# Side-chain substitutions in a minibinder against a Bacillales sigma subunit

A single tryptophan was the only aromatic residue in the binding site on the target, the RNA polymerase sigma subunit from Bacillales (possibly one domain of it). The site was largely helical and mixed basic side chains with nonpolar ones. All structures and binding outcomes below were estimated by computation, and none was measured.

Target sequence: MQDEILVEKVKAGDEQAFRFLIERYKNDLFKALYPILRNEKDAEDVTQEVFLKIYYALPQYKSQGLKAWMTRIAINHAIDLKRKKQRQNETVLEPEVFSAIAQTGCNTIALLLRKEQREVVRHRLDEMPPNYRDVIYAYYITEKSYKQIADEQEVEVKTIEMKLYRARNWMKKHWKEDDF

Starting 72-residue binder: SIREELQLDFDFVQALLDEAAAIGDPKDPDRIAIAGAARHLLVVLIEEYGEEMTEEEKETFIRLRERSQALQ

Predicted complex (target, then binder):
């Protein structure tokens, strides 16, 4: 399904379309967020918050560069949250965001998003063989080069290339059947 | 349009790099993270728009990429 069609369905309140948007982009946004937040749990929680912000902002999206547009929202939010965290408040997700979206079913979407994102991300990472998980984190989360990873693991660069290739194939095979 | 979306993204990258530079201490983790976020977005932009960038946009992209590397 093309991104433009997916976005139009989400704007129309299609909950399954929103879940599909989340599944398609959650890992990319997690990759953008983790280096800023430097905490896996915070990155998981903030990924959920970002998708709520995306949902609210979608009427303003102009149908080009969806990944860049969402990445911009994610980066802005993560930076704002780091500033708030330095003030030592326990604010997790502001209820006003959901109230401002109005009573159109946004509370239901927020609840599904929180449950689904937390459960899916944690399950997926835990299901991966440890050696694939390690290389996925090094490359996508901490954005190390193939050479840096190879040096750290004391292997050739080609070994890292093949590990990433196999890890991606493992994810493609096992994550396609998620949730049934 | 593509031209307008790229300009918004370039402006956003520029703002991130300005914020990182304003932190001052090159070893500050927040400066490093913000500059890294700018670089990450540049990677997304070349993946999404690389074949469609004008020569002026390519020049801007290269300048921003160089600045992001200098801040690290």
């Amino acid at each position: 399904m093309q991104d433009e069609i997916l976005v139009e369905k989400v704007k129309a309140g299609d909950e399954q379309a929103f879940r599909f948007l989340i599944e398609r982009y959650k890992n990319d946004l997690f990759k953008a967020l983790y280096p800023i937040l430097r905490n896996e749990k915070d990155a998981e929680d903030v990924t959920q918050e970002v998708f709520l912000k995306i949902y609210y902002a979608l009427p303003q999206y102009k149908s080009q560069g969806l990944k860049a547009w969402m990445t911009r929202i994610a980066i802005n939010h993560a930076i704002d949250l780091k500033r708030k965290k330095q003030r030592q408040n326990e604010t997790v997700l502001e209820p006003e965001v959901f109230s401002a979206i109005a009573q159109t079913g946004c509370n239901t979407i927020a609840l599904l998003l929180r449950k689904e994102q937390r459960e899916v991300v944690r399950h997926r990472l835990d299901e991966m063989p440890p050696n694939y998980r390690d290389v996925i984190y090094a490359y996508y989360i901490t954005e190390k080069s193939y050479k840096q990873i190879a040096d750290e693991q004391e292997v050739e660069v080609k070994t890292i290339e093949m590990k990433l290739y196999r890890a991606r194939n493992w994810m493609k095979k096992h994550w396609k059947e998620d949730d049934f | 349009s593509i031209r307008e979306e790229l300009q918004l993204d370039f402006d956003f990258v520029q703002a991130l790099l300005d914020e990182a530079a304003a932190i001052g201490d090159p070893k500050d983790p927040d400066r490093i993270a913000i500059a890294g976020a700018a670089r990450h977005l540049l990677v997304v932009l070349i993946e999404e728009y690389g074949e469609e960038m004008t020569e002026e946009e390519k020049e801007t992209f290269i300048r921003l990429r160089e600045r992001s590397q200098a801040l690290q």

The binder met the target mainly through its first two helices. Each design was made from, and compared with, the best one so far, termed the incumbent. Substitutions always refer to the binder.

## Design 1: E48Q

E48, in binder helix 2, lay against target G65 and K67 and hydrogen-bonded to the backbone of K67 and A68. The E48Q variant was predicted to keep roughly the affinity of the incumbent and was not adopted. Glutamine retained the G65 contact and the bond to A68 but lost K67. Its similar length and hydrogen-bond-accepting oxygen may have made the negative charge dispensable.

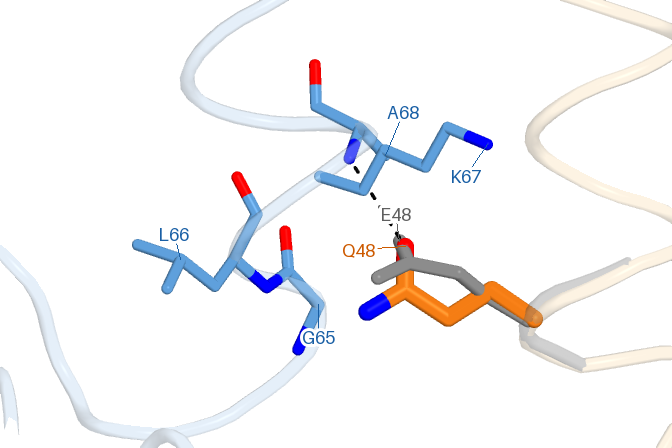
E48Q near target G65, L66, K67 and A68, with the old binder laid onto the new pose; close-ups show the old side chain in gray, the new in orange and target residues in blue. Each close-up shows one of several predicted models, with close polar atoms joined by dashes; the discussion ignores those that don't recur across predictions.

## Design 2: E48Y

E48Y placed an aromatic ring where glutamate had bonded to the target backbone at K67 and A68. In the prediction, this variant engaged the target far less strongly than the incumbent did. No reliable pose emerged, so its contacts were unknown. A rigid, bulky ring plausibly could not present an acceptor in the same place.

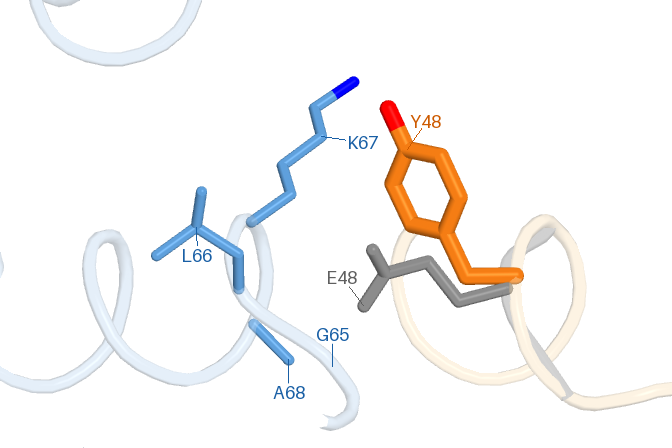
E48Y near target G65, L66, K67 and A68, with the variant laid onto the earlier design's pose.

## Design 3: E48R

E48R reversed the charge of the side chain beside target G65 and K67. The model expected binding to fall, and the variant could not be placed with confidence. Arginine donates hydrogen bonds rather than accepting them, which would suit backbone NH groups poorly, and nearby K67 may have repelled it.

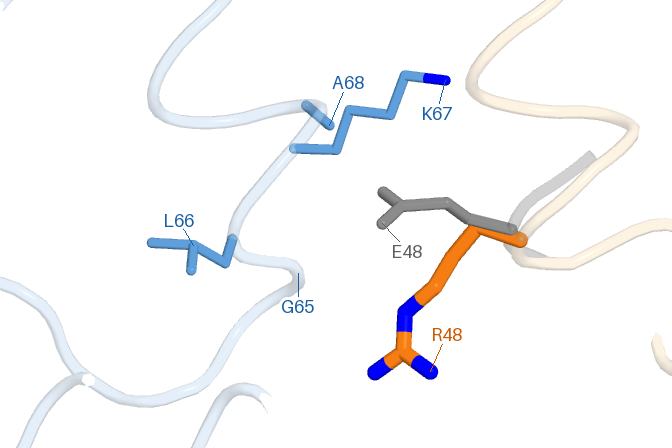
E48R near target G65, L66, K67 and A68.

## Design 4: A33L

A33, in binder helix 2, only grazed target P35, I36 and R38. Predicted binding after A33L was reduced, tentatively. The pose was too uncertain to supply an explanation, although leucine may have needed more room than this position offered.

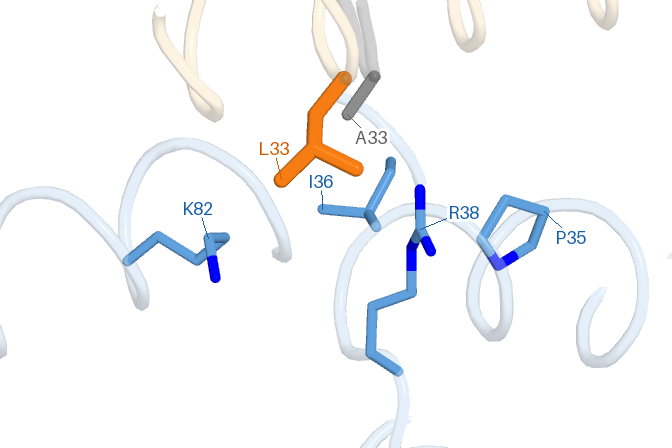
A33L near target P35, I36, R38 and K82.

## Design 5: L8I

L8, in binder helix 1, made no consistent contact with the target. The computed verdict on L8I was an improvement, and this design became the incumbent. Isoleucine brushed target R72, but so faint a contact did not explain the gain. Branching closer to the backbone might have subtly altered how the helix sat.

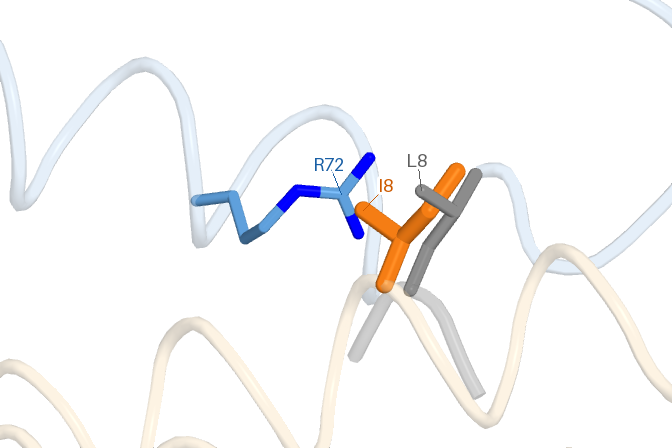
L8I near target R72.

## Design 6: Y49M

In the incumbent, Y49 of binder helix 2 rested against target G65 and hydrogen-bonded to the backbone of Q64. Y49M probably improved binding, according to the model, and was carried forward with L8I. Methionine kept the G65 contact without the hydrogen bond, and the salt bridge from binder E47 to target K67 also disappeared. These losses did not account for the gain, but a flexible nonpolar chain may have fitted the loop better than a ring.

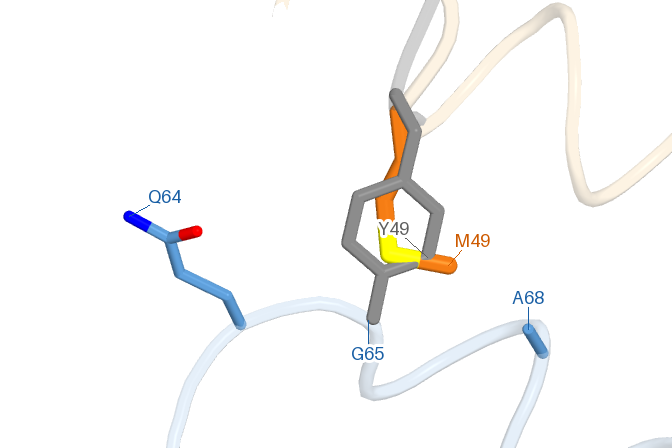
Y49M near target Q64, G65 and A68.

## Design 7: E48S

Binder E48 now hydrogen-bonded to the backbone of target L66, K67 and A68, while still touching G65 and K67. The E48S variant was predicted to lose much of the incumbent's affinity. Serine made only marginal contact with A68. Although polar, it was probably too short to reach these residues, which begin a target helix and would be expected to offer unpaired NH groups.

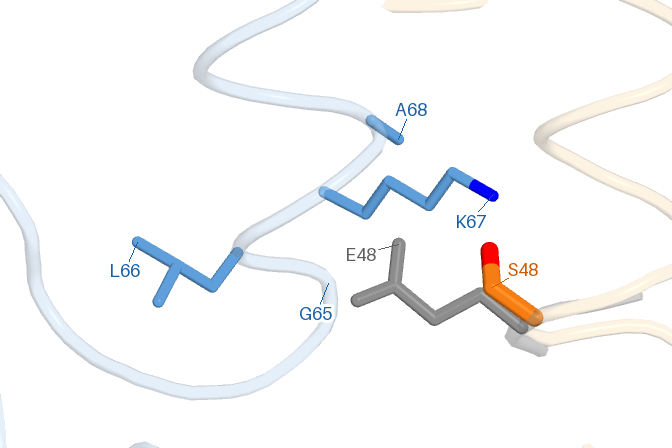
E48S near target G65, L66, K67 and A68.

## Design 8: E48H

E48H put an imidazole ring in place of the carboxylate bonded to the backbone of target L66 through A68. The modelled variant engaged the target much less strongly than the incumbent did. Histidine leaned on K67 but formed none of those bonds, and a new contact between binder E5 and target Q64 did not compensate. The ring apparently lacked the necessary reach or geometry.

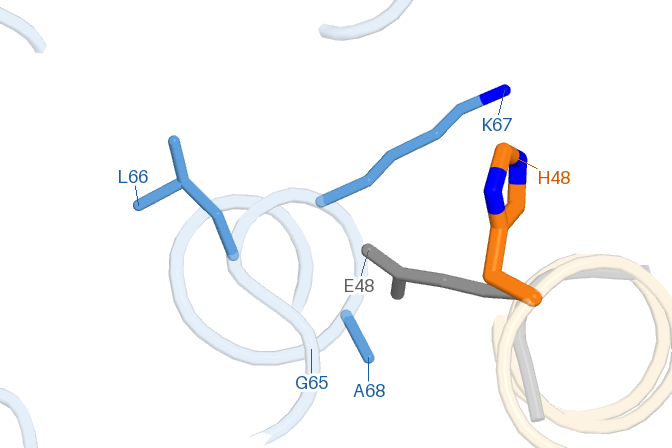
E48H near target G65, L66, K67 and A68.

## Design 9: F12P

F12, in binder helix 1, nestled against target R72, I75 and N76. For F12P, the model expected binding to fall sharply, and it yielded no dependable pose. Proline removed the broad aromatic surface and, lacking a backbone NH, may also have distorted the helix. This design could not separate the two effects.

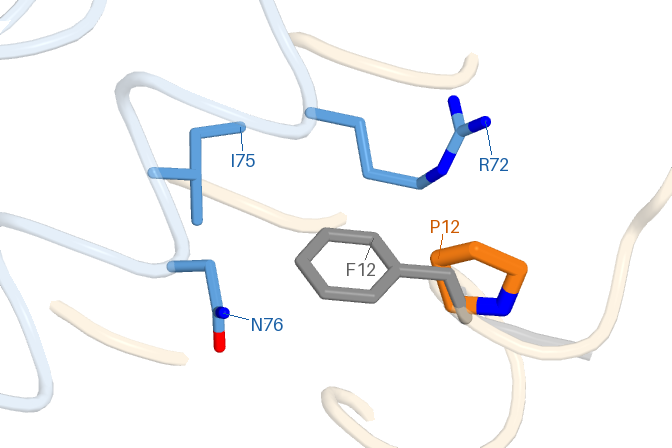
F12P near target R72, I75 and N76, with the variant laid onto the earlier design's pose.

## Design 10: P29T

P29, at the start of binder helix 2, hydrogen-bonded through its backbone to target R38. Computed binding after P29T was tentatively unchanged, and the incumbent stood. Threonine only skimmed R38, suggesting that neither the proline ring nor this hydrogen bond contributed much.

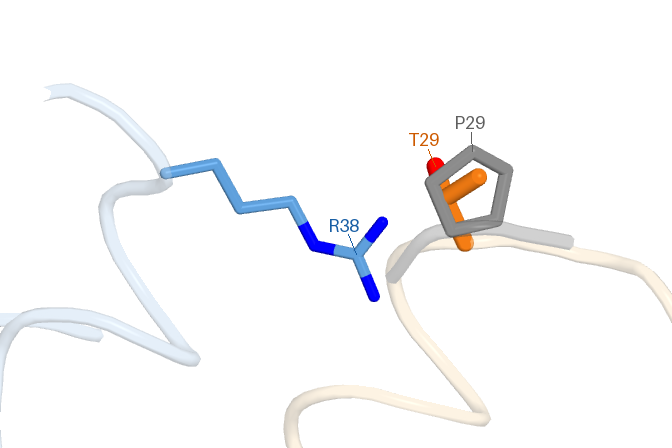
P29T near target R38.

## Design 11: D9N

D9, in binder helix 1, formed a salt bridge with target R72. D9N amounted to a predicted improvement and joined L8I and Y49M in the incumbent. Asparagine hydrogen-bonded to R72 and also lay against it. A neutral amide is less costly to withdraw from water than a carboxylate, which may have favored this close approach.

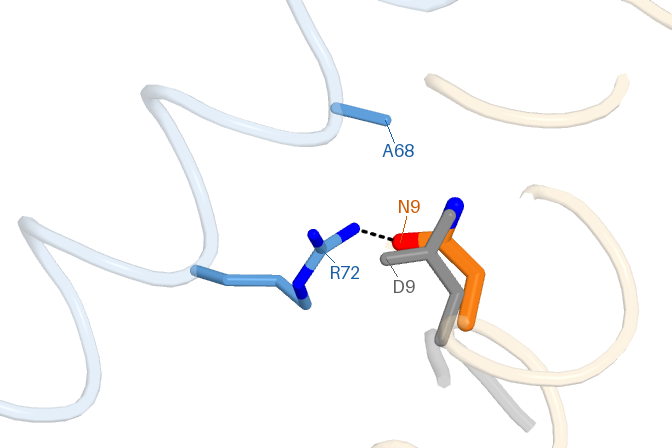
D9N near target A68 and R72.

## Design 12: E48V

E48V introduced a short, branched hydrocarbon where glutamate touched target G65 and K67 and bonded to the adjacent backbone. The prediction was that it probably impaired binding severely. Valine scarcely reached G65 and K67, the pose shifted, and binder M49 lost its contact with G65. The backbone hydrogen bonds, which valine's side chain cannot make, may have helped hold this end of helix 2 in place.

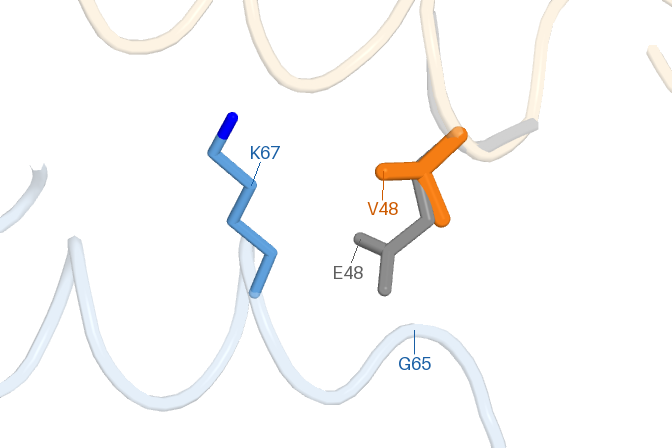
E48V near target G65 and K67, with the old binder laid onto the new pose.

## Design 13: E5G

E5, in binder helix 1, formed a salt bridge with target R72 in the incumbent. The E5G variant was expected to retain about the same affinity and was not kept. Glycine gave up the bridge and made only slight contact with Q64. The ion pair may have added little while binder N9 and F12 already engaged R72.

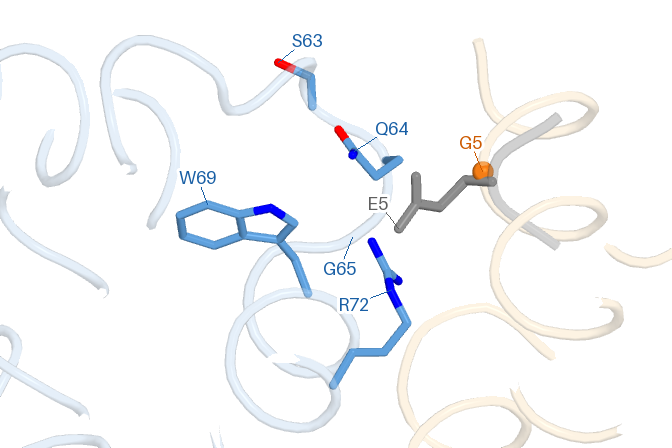
E5G near target S63, Q64, G65, W69 and R72.

## Design 14: E19D

E19, farther along binder helix 1, was paired with target R83. As modelled, the E19D variant engaged the target about as strongly as the incumbent, which stayed in place. Aspartate preserved the salt bridge, presumably because the long, flexible arginine could accommodate a shorter partner.

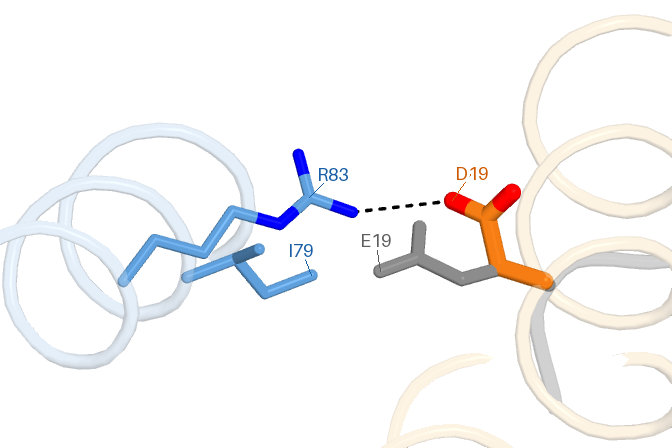
E19D near target I79 and R83.

## Design 15: F12L

F12L exchanged the ring lying against target R72, I75 and N76 for an aliphatic side chain. The model expected binding to drop. Leucine kept R72 and N76 but missed I75. Binder I8 settled against R72, while binder L41 lost its contact with target A68. Because leucine suits helices well, the decline pointed to the size and shape of the ring as important.

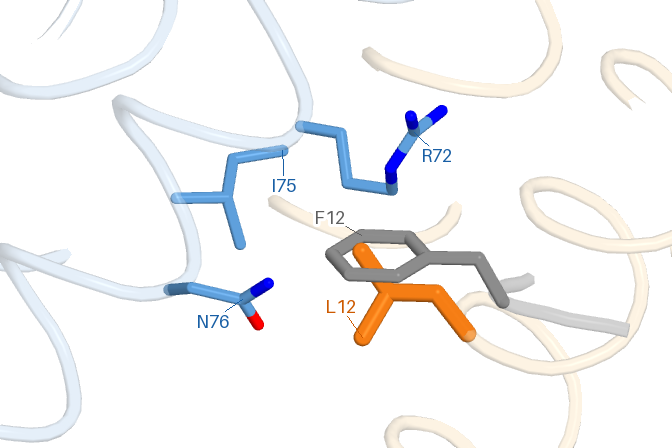
F12L near target R72, I75 and N76.

## Design 16: E47R

E47, in binder helix 2, again formed a salt bridge with target K67 in the incumbent. Predicted binding after E47R was, tentatively, about the same, and the substitution was not retained. Arginine had no persistent target contact. Tolerance of a charge reversal suggested an exposed position where the side chain could turn toward solvent.

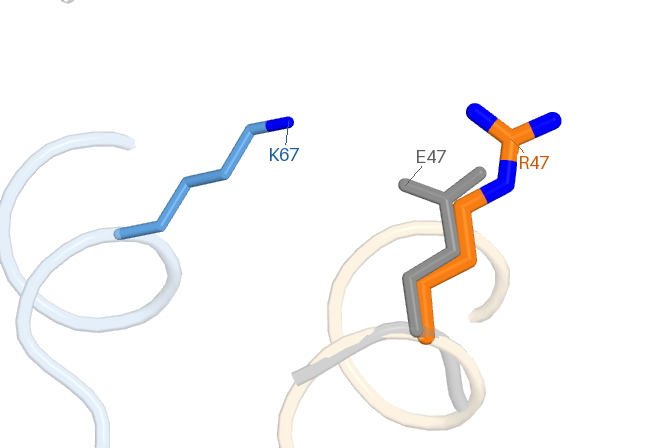
E47R near target K67.

## Design 17: E48K

E48K substituted an amine for the carboxylate that bonded to the backbone of target L66, K67 and A68. The computed result was a large setback. Lysine touched K67 but made no backbone hydrogen bonds. Binder N9 no longer lay against target R72, nor M49 against G65. Length alone seemed insufficient when the tip was positive and unable to accept hydrogen bonds.

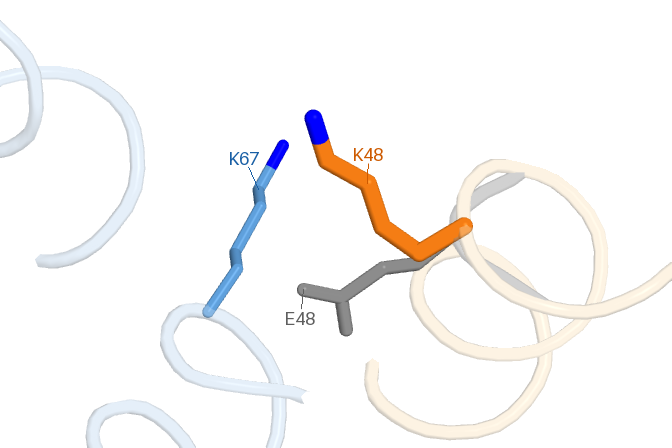
E48K near target K67, with the old binder laid onto the new pose.

## Design 18: F12I

F12I placed a β-branched side chain where phenylalanine had spanned target R72, I75 and N76. It probably weakened binding greatly, by the model's estimate. Isoleucine retained only R72, and the pose moved. Its bulk lies nearer the backbone than that of leucine, so it likely covered even less of this surface.

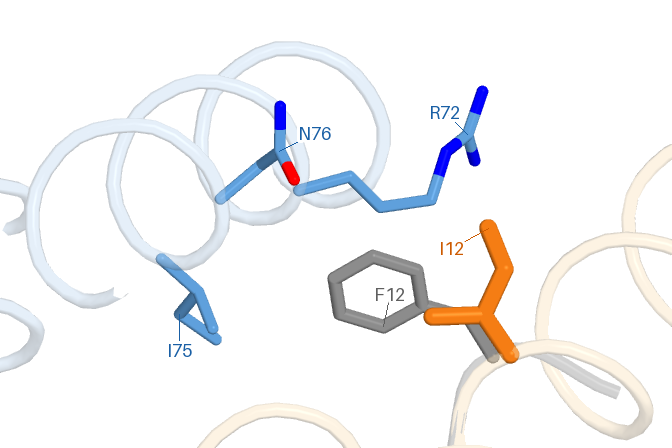
F12I near target R72, I75 and N76.

## Overall best design

Design 11, carrying L8I, D9N and Y49M, was the best overall. It was predicted to bind far better than the starting design, with a confidently modelled interface.

Final sequence: SIREELQINFDFVQALLDEAAAIGDPKDPDRIAIAGAARHLLVVLIEEMGEEMTEEEKETFIRLRERSQALQ

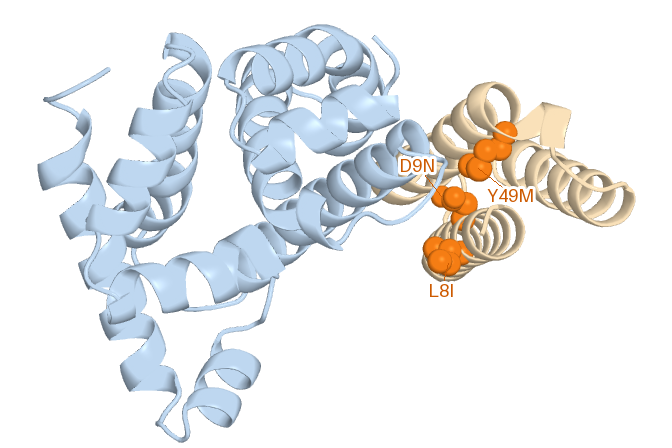
The whole final complex, with the target in pale blue, the binder in pale orange and side chains that differ from the start as orange spheres.

## What the predictions favored

Of the binder positions tested, 48 and 12 appeared to carry the interface. At 48, the predictions favored a long, slender hydrogen-bond acceptor directed at the backbone of target L66 through A68. Glutamate served, as did glutamine in the starting background, whereas short, ring-bearing and positive side chains fared poorly. At 12, they favored phenylalanine across target R72, I75 and N76; leucine was worse, and isoleucine and proline much worse.

Around these anchors, the predictions preferred a neutral amide at binder position 9 beside target R72, methionine at 49 against target G65, and isoleucine at 8. Binder L16, A37, H40, L41 and V44 supplied further packing, and D30 finished in contact with target K82 and Q86, but none of these was varied.

Despite the basic character of the site, the salt bridges from binder positions 5 and 47 were individually dispensable, position 19 accepted either acid, and position 29 tolerated threonine. The changes to avoid, on these predictions, were enlarging binder A33 to leucine, giving up the ring at 12, and removing the backbone-reaching acceptor at 48.